# Antibody Fv variants against a PDZ domain of human Multiple PDZ domain protein

The target was a PDZ domain of human Multiple PDZ domain protein: TIELQKKPGKGLGLSIVGKRNDTGVFVSDIVKGGIADADGRLMQGDQILMVNGEDVRNATQEAVAALLKCSLGTVTLEVGRIK

Starting Fv (chains numbered sequentially; heavy residues prefixed H:, light residues L:, target residues unprefixed): VH: QVQLVQSGAEVKKPGASVKVSCKASGYIFTMHDLHWVRQAPGQGLEWMGRIDGEDGDTKYAPRLQDRVTMTRDTSTSTVYMELSSLRSEDTAVYYCARLPYFDPGGAYWGQGTTVTVSS VL: DVVMTQSPLSLPVTLGQPASISCKSSQSLVLLPGFTLLNWFQQRPGQSPRRLIYEASNRDSGVPDRFSGSGSGTDFTLKISRVEAEDVGVYYCMQRFQEPYTFGQGTRLEIK

Here is the predicted structure of the unmutated complex.
């Protein structure tokens, strides 16, 4: 579980992507100097599992993007990582 | 630092084919599409198509779909665009670009490859 | 295909003055509320394009705050509050709503 504090007028500095032939939304890029980069726990390739308690394992990339954009203050992420 | 480095300029005759390469670095190649956009001299930008870095899935602009083929090599993080049956109107600068679908991940463009088609 | 129409196509501007570029799409670019798939690019003379604005109104990293984007479903505007010499170039809008992706014709900004 990762908590990020969203600043007014700024996004989390996080790019996401869904797969065309599979389910899941993944971290595709972390903007250098942004909130997610400064936190340091997220990595490219992480699957986003939960956003503020909402299960997004089967959500579209558009739905996850909307959740991330519309959230205010603390954004709580649960991620999965393949080792 | 995301970089897209393209192959050098080409001069071709009508009816020939050209294959332009684009080598990506500074990001996980398989997590992004790469797009090809061309610009004829003094003209605007025209999207040609894109290729999925992971599975190689392609989508081409309908005007070009009979003549364009895009491939990728994940081991070298390189995308190729091949345009066949060249015509003089295909003279253009050809760009590869990482154009995120949405969010702040940044858009990055290659330096461009000039392709000149002349008899 | 989604048609993107820019105006003006040529925009001479005095240094320090504002500039405004219009872009209209043939259909709505709204995917979801708050999620409009329109980008603005700048191409300086002799250079590759550079993204300025994504999702209609968000500035890319490193883009000066004198650039702003606004607009609703089919009507979009790029504004430069005070034009500087380095702003010379061609500006393109691009829709990312549906393939084939399409650009406006370009607006050439020049210092008069």
């Amino acid at each position: 579980t990762i908590e990020l504090q969203k600043k007014p007028g700024k996004g989390l500095g996080l790019s996401i992507v869904g797969k065309r032939n599979d389910t899941g939304v993944f971290v595709s890029d972390i903007v250098k100097g942004g909130i997610a980069d400064a936190d340091g726990r997220l990595m490219q390739g992480d699957q986003i599992l939960m956003v503020n308690g909402e299960d997004v394992r089967n959500a579209t990339q558009e739905a996850v993007a909307a959740l991330l954009k519309c959230s205010l203050g603390t954004v709580t992420l649960e991620v999965g990582r393949i080792k | 630092q995301v970089q897209l480095v393209q192959s050098g300029a080409e001069v071709k005759k009508p009816g020939a084919s050209v294959k332009v390469s684009c080598k990506a670095s500074g990001y996980i190649f398989t997590m992004h599409d790469l797009h090809w956009v061309r610009q004829a001299p003094g003209q605007g930008l025209e999207w040609m198509g894109r290729i999925d870095g992971e599975d190689g899935d392609t989508k081409y602009a309908p005007r070009l779909q009979d003549r364009v083929t895009m491939t990728r090599d994940t081991s070298t993080s390189t995308v190729y665009m091949e345009l066949s049956s060249l015509r003089s109107e295909d003279t253009a600068v050809y760009y590869c670009a990482r154009l995120p679908y949405f969010d702040p991940g940044g858009a990055y463009w290659g330096q461009g490859t000039t392709v000149t088609v002349s008899s | 295909d989604v048609v993107m129409t820019q105006s003006p196509l040529s925009l001479p501007v005095t240094l320090g003055q504002p500039a405004s570029i219009s872009c209209k799409s043939s259909q709505s670019l709204v995917l979801l509320p708050g999620f409009t798939l329109l980008n603005w690019f700048q191409q300086r003379p002799g250079q590759s394009p550079r993204r300025l604005i994504y999702e209609a109104s968000n500035r890319d990293s490193g883009v000066p705050d004198r650039f702003s984007g606004s607009g609703s479903g089919t009507d979009f505007t790029l504004k430069i509050s005070r034009v500087e010499a380095e702003d010379v170039g061609v500006y393109y809008c691009m829709q990312r709503f549906q393939e084939p992706y399409t650009f406006g014709q370009g607006t050439r900004l020049e210092i008069k």

All structures and changes in binding were computed, and none was measured.

## Round 1

H:F102L and H:D103G shortened two CDR-H3 side chains of the starting design, the first reference, whose contacts could not be assigned reliably. Predicted binding of the target after these mutations deteriorated. The variant also lacked a dependable binding mode, so no contacts explained the decline, and the pair was dropped.

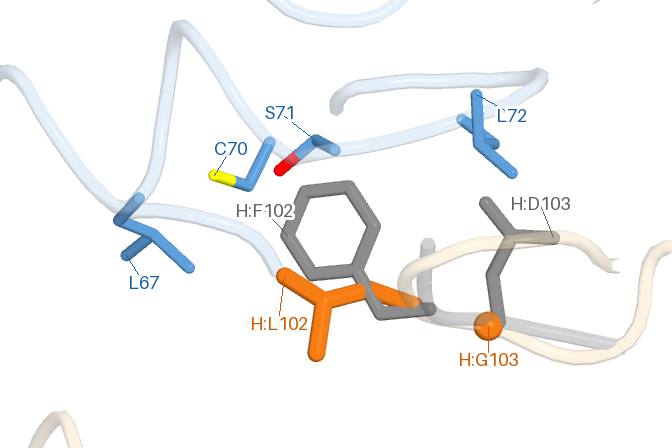
H:F102L and H:D103G with target L67, C70, S71 and L72, the earlier binder overlaid on the new pose (old side chains gray, new ones orange, target residues blue). Each close-up shows one of several predicted models, with close polar atoms joined by dashes; the description keeps to bonds found in a majority of the models.

## Round 2

H:M31L in CDR-H1 and H:E54D in CDR-H2 replaced residues with no established partners. Together they appeared to improve predicted binding greatly, and the variant became the reference.

The Fv now had a defined position, with H:L31 against target S28 and Q44 and H:D54 grazing K19. Leucine, less flexible than methionine, may have settled more readily on this surface, but neither mutation was tested alone.

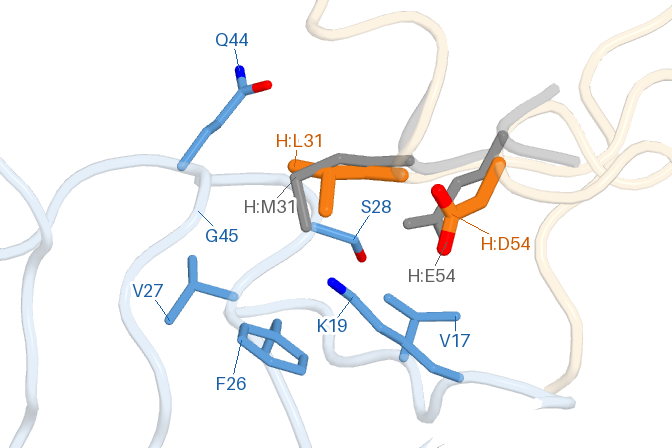
H:M31L and H:E54D with target K19, S28, Q44 and G45.

## Round 3

H:D54E lengthened the residue beside target K19, while H:F102H replaced a ring that lay against Q61, E62 and A65 on the target helix. The modelled grip of the variant loosened sharply, and the reference was kept.

No reliable complex emerged. A polar histidine may have suited the surface around A65 poorly, although the return of H:E54 could also have been responsible.

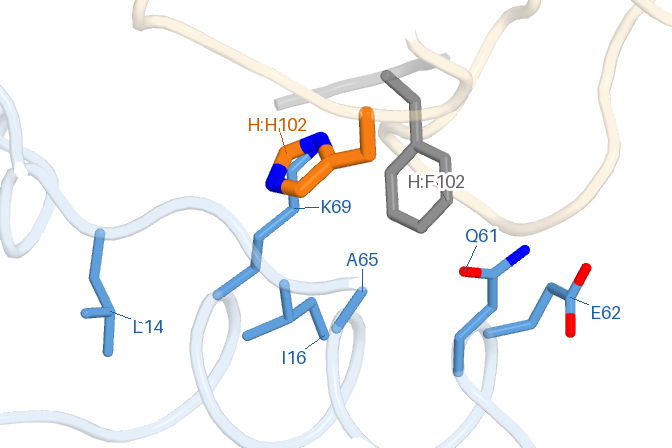
H:F102H with target L14, I16, Q61, E62 and A65.

## Round 4

H:D55N neutralized a side chain hydrogen-bonded to target N21, and L:L31N replaced a leucine in marginal contact with E62. The pair was expected to weaken the complex and was not retained.

H:N55 only brushed R20, and L:N31 stayed at the edge of E62. H:L31 moved from S28 and Q44 to V17, and H:H32 lost its hydrogen bond to the S28 backbone. A new H:D54 salt bridge to K19 and an H:Y101 hydrogen bond to E62 apparently did not compensate.

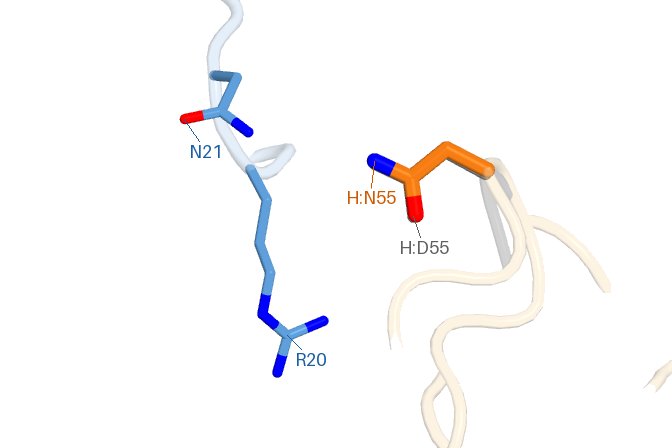
H:D55N with target R20 and N21.

## Round 5

H:L31V shortened the leucine on target S28 and Q44, and L:F35I removed a CDR-L1 ring covering A65, A66 and K69. With these mutations, the predicted association seemed to deteriorate severely, leaving the reference unchanged.

The variant could not be placed with confidence. Smaller, β-branched side chains may have failed to fill these sites, though the two effects could not be separated.

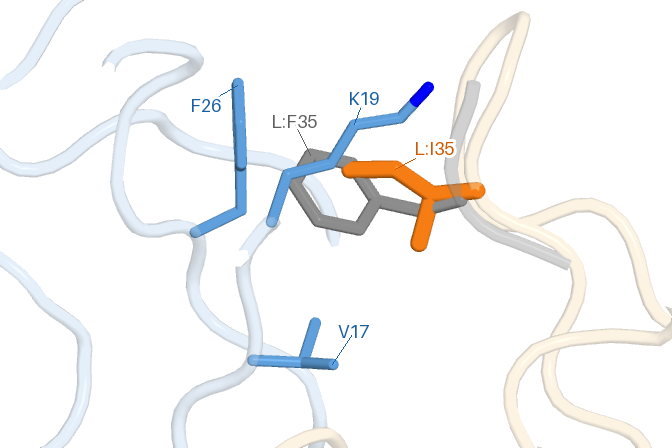
L:F35I with target V17, K19 and F26, the earlier binder overlaid on the new pose.

## Round 6

H:D52N removed a CDR-H2 charge paired with target R20, and H:F102L reduced the side chain on Q61, E62 and A65. Computed binding after these mutations deteriorated greatly, and the variant was set aside.

Its contacts were uncertain. Asparagine cannot form a salt bridge with arginine, which offered a plausible cause, but a contribution from H:F102L was not excluded.

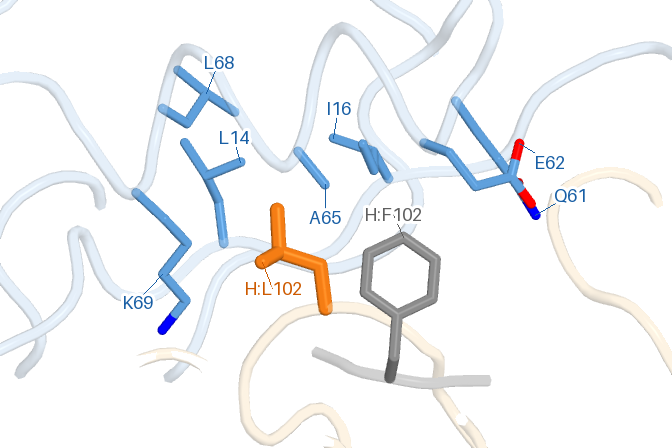
H:F102L with target Q61, E62, A65, L68 and K69.

## Round 7

H:I28Q replaced an isoleucine resting on target Q44, and L:E55D shortened the CDR-L2 acid that formed a salt bridge with K69. The mutations appeared to impair predicted binding severely, so neither was kept.

No trustworthy arrangement was obtained. Reduced nonpolar contact with Q44, a carboxylate too short to reach K69, or both could have accounted for this.

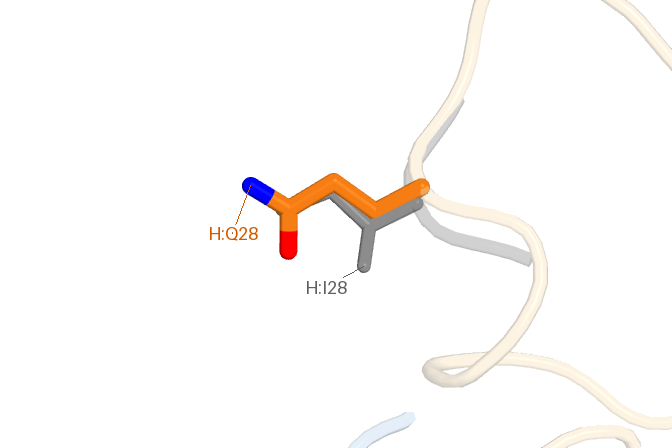
H:I28Q, with the earlier binder overlaid on the new pose.

## Round 8

L:P33D replaced a CDR-L1 proline that had no persistent contact with the target. The predicted grip of this variant loosened greatly, and the reference stood.

L:D33 lay just within reach of target E62. In the heavy chain, H:L31 exchanged S28 and Q44 for V17 and F26, while H:H32 lost its bond to S28 and met V17. The proline may have held its loop in shape, or the added acid may have been repelled by E62.

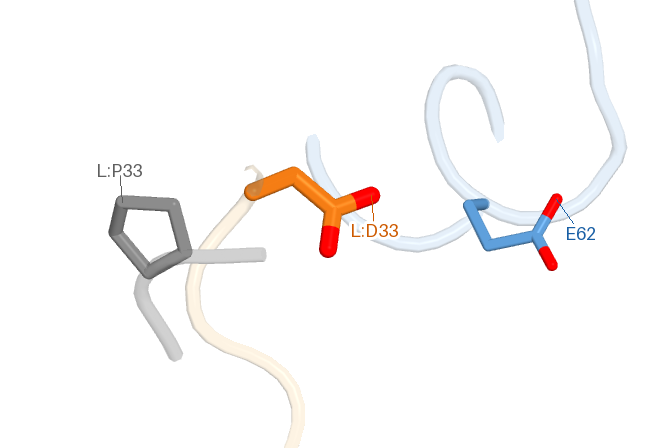
L:P33D with target E62, the earlier binder overlaid on the new pose.

## Round 9

H:D54E extended the acid that grazed target K19, and H:D55K reversed the charge of the residue bonded to N21. These mutations were expected to weaken the complex substantially and were discarded.

H:E54 formed a salt bridge with K19 and H:K55 with D22, and hydrogen bonds appeared from H:D57 to N21 and H:Y101 to E62. However, H:L31 no longer rested on S28, H:H32 lost its bond there, and H:D52 lost its close fit against R20. The new ion pairs probably came at the expense of more valuable contacts.

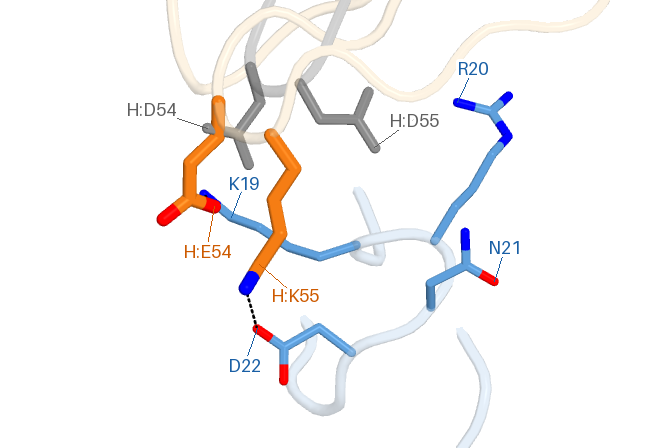
H:D54E and H:D55K with target K19, R20, N21 and D22.

## Round 10

H:G105Y added a large ring to a CDR-H3 residue whose backbone was hydrogen-bonded to target S15. With this mutation, the modelled association seemed to deteriorate sharply, and glycine was retained.

The binding mode became uncertain. A backbone lying so close to the target strand probably left no room for tyrosine, or required a conformation that glycine adopts most easily.

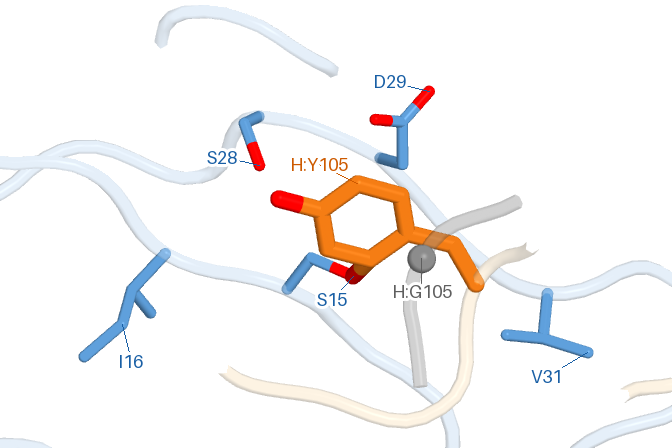
H:G105Y with target S15, I16, S28, D29 and V31.

## Round 11

H:G105E placed an acid at the same position beside target S15, and L:F35Y added a hydroxyl to the ring on A65, A66 and K69. Predicted binding after these changes deteriorated greatly, and both were dropped.

No dependable contacts could be assigned. The result was consistent with a need for glycine at H:105, although the effect of L:F35Y remained unresolved.

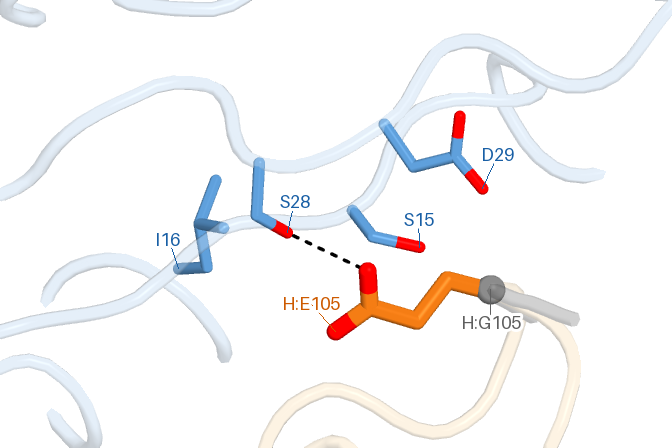
H:G105E with target S15, I16, S28 and D29.

## Round 12

H:D33W replaced a CDR-H1 aspartate that formed a salt bridge with target R20. It appeared to impair computed binding severely and was not carried forward.

The Fv no longer had a well-defined placement. Tryptophan both removed the complementary charge and added bulk, and either could have disrupted the site around R20.

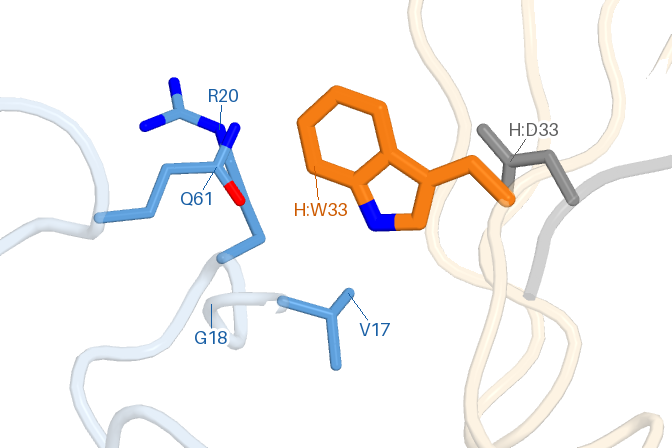
H:D33W with target V17, G18, R20 and Q61.

## Round 13

H:F102L replaced the ring on target Q61, E62 and A65, and L:G34V added a side chain to a residue bonded through its backbone to K69. The predicted grip of the variant tightened, and it became the reference.

L:V34 kept that bond and gained contact with A66 and C70, while H:L102 still met E62 and A65. H:Y101 gained a hydrogen bond to E62, and H:G106 lost its backbone bond to D29. Added nonpolar coverage of the helix was a plausible reason, but neither mutation was isolated.

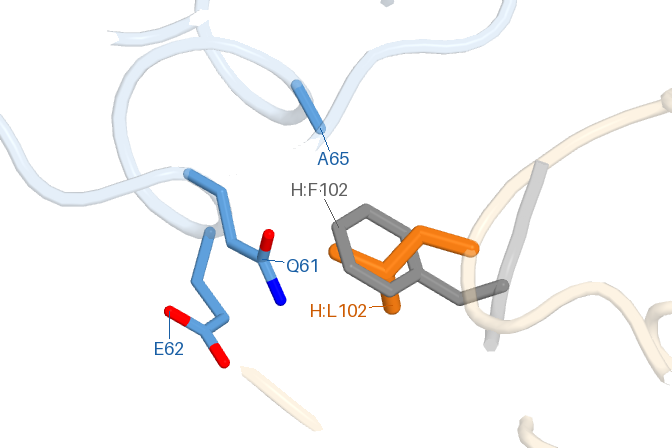
H:F102L with target Q61, E62 and A65.

## Round 14

H:L31V shortened the leucine now on target S28, Q44 and G45, and H:H32T replaced the histidine that lay against S28 and bonded to its backbone. The pair was expected to weaken the complex greatly, so the reference was kept.

The resulting geometry was unreliable. Both shorter side chains may have fallen short of S28, in line with the declines that accompanied loss of these contacts in rounds 4, 8 and 9.

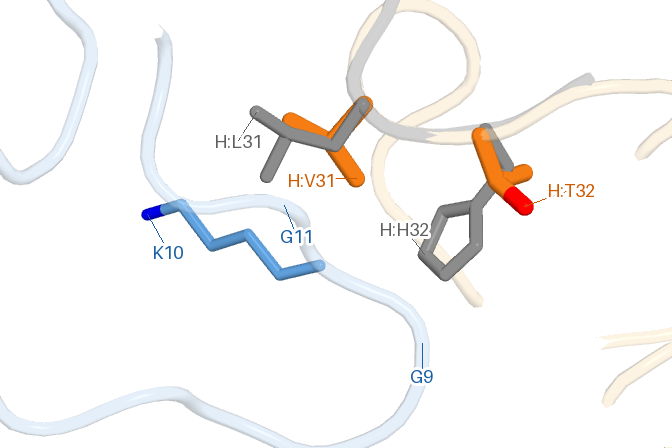
H:L31V and H:H32T with target G9, K10 and G11, the earlier binder overlaid on the new pose.

## Round 15

H:D103G removed a side chain that touched and hydrogen-bonded to target S15. With this mutation, the predicted association seemed to improve, and the variant became the reference.

H:G103 made little contact with S15, but H:P104 gained contact with L14 and H:G106 recovered its backbone bond to D29. Glycine may have let CDR-H3 settle against the target strands. The same mutation, paired with H:F102L, had fared worse in round 1, suggesting that its benefit depended on the rest of the interface.

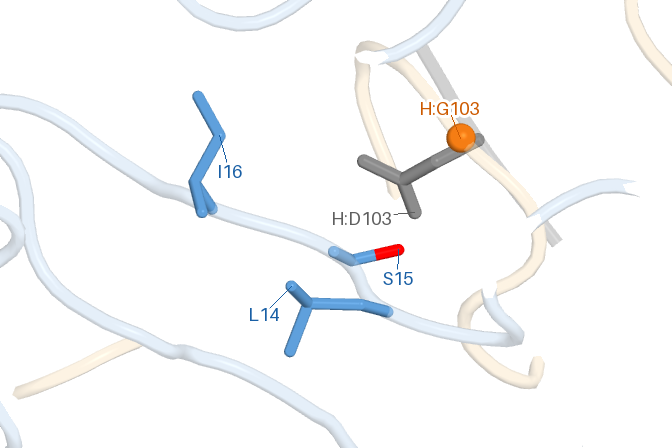
H:D103G with target L14, S15 and I16.

## Best design and target preferences

The round 15 variant ranked highest, with predicted binding far better than that of the start. It carried H:M31L, H:E54D, H:F102L, H:D103G and L:G34V, and its interface was modelled with confidence.

Final sequence: VH: QVQLVQSGAEVKKPGASVKVSCKASGYIFTLHDLHWVRQAPGQGLEWMGRIDGDDGDTKYAPRLQDRVTMTRDTSTSTVYMELSSLRSEDTAVYYCARLPYLGPGGAYWGQGTTVTVSS VL: DVVMTQSPLSLPVTLGQPASISCKSSQSLVLLPVFTLLNWFQQRPGQSPRRLIYEASNRDSGVPDRFSGSGSGTDFTLKISRVEAEDVGVYYCMQRFQEPYTFGQGTRLEIK

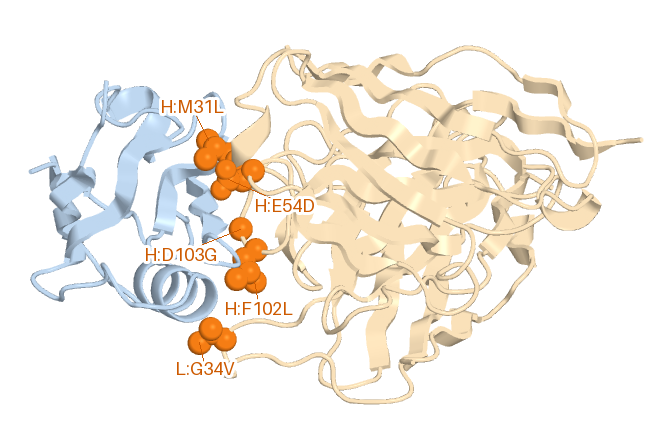
The final complex, with the target pale blue, the binder pale orange and side chains that differ from the start as orange spheres.

Along the target strands, the predictions favored a compact CDR-H3 with glycine at H:103 and H:105. The backbones of H:L102 and H:G105 bonded to S15 and that of H:G106 to D29, while H:P104 covered G13, L14 and V31. Around S28 and Q44, they favored nonpolar H:I28 and H:L31 beside the hydrogen-bonding H:H32.

On the helix, the favored design placed hydrophobic H:L102, L:V34 and L:F35 around A65 and A66, with H:Y101 bonded to E62 and L:E55 paired with K69. Target R20 was met by aspartates at H:33, H:52 and H:57, and N21 by H:D55.

The predictions argued against bulk at H:105, tryptophan in place of H:D33 and aspartate in place of L:P33. Less directly, paired mutations argued against neutralizing H:D52, replacing H:D55, lengthening H:D54 or shortening H:L31 and H:H32. New salt bridges were not favored when established contacts with S28 were lost alongside them.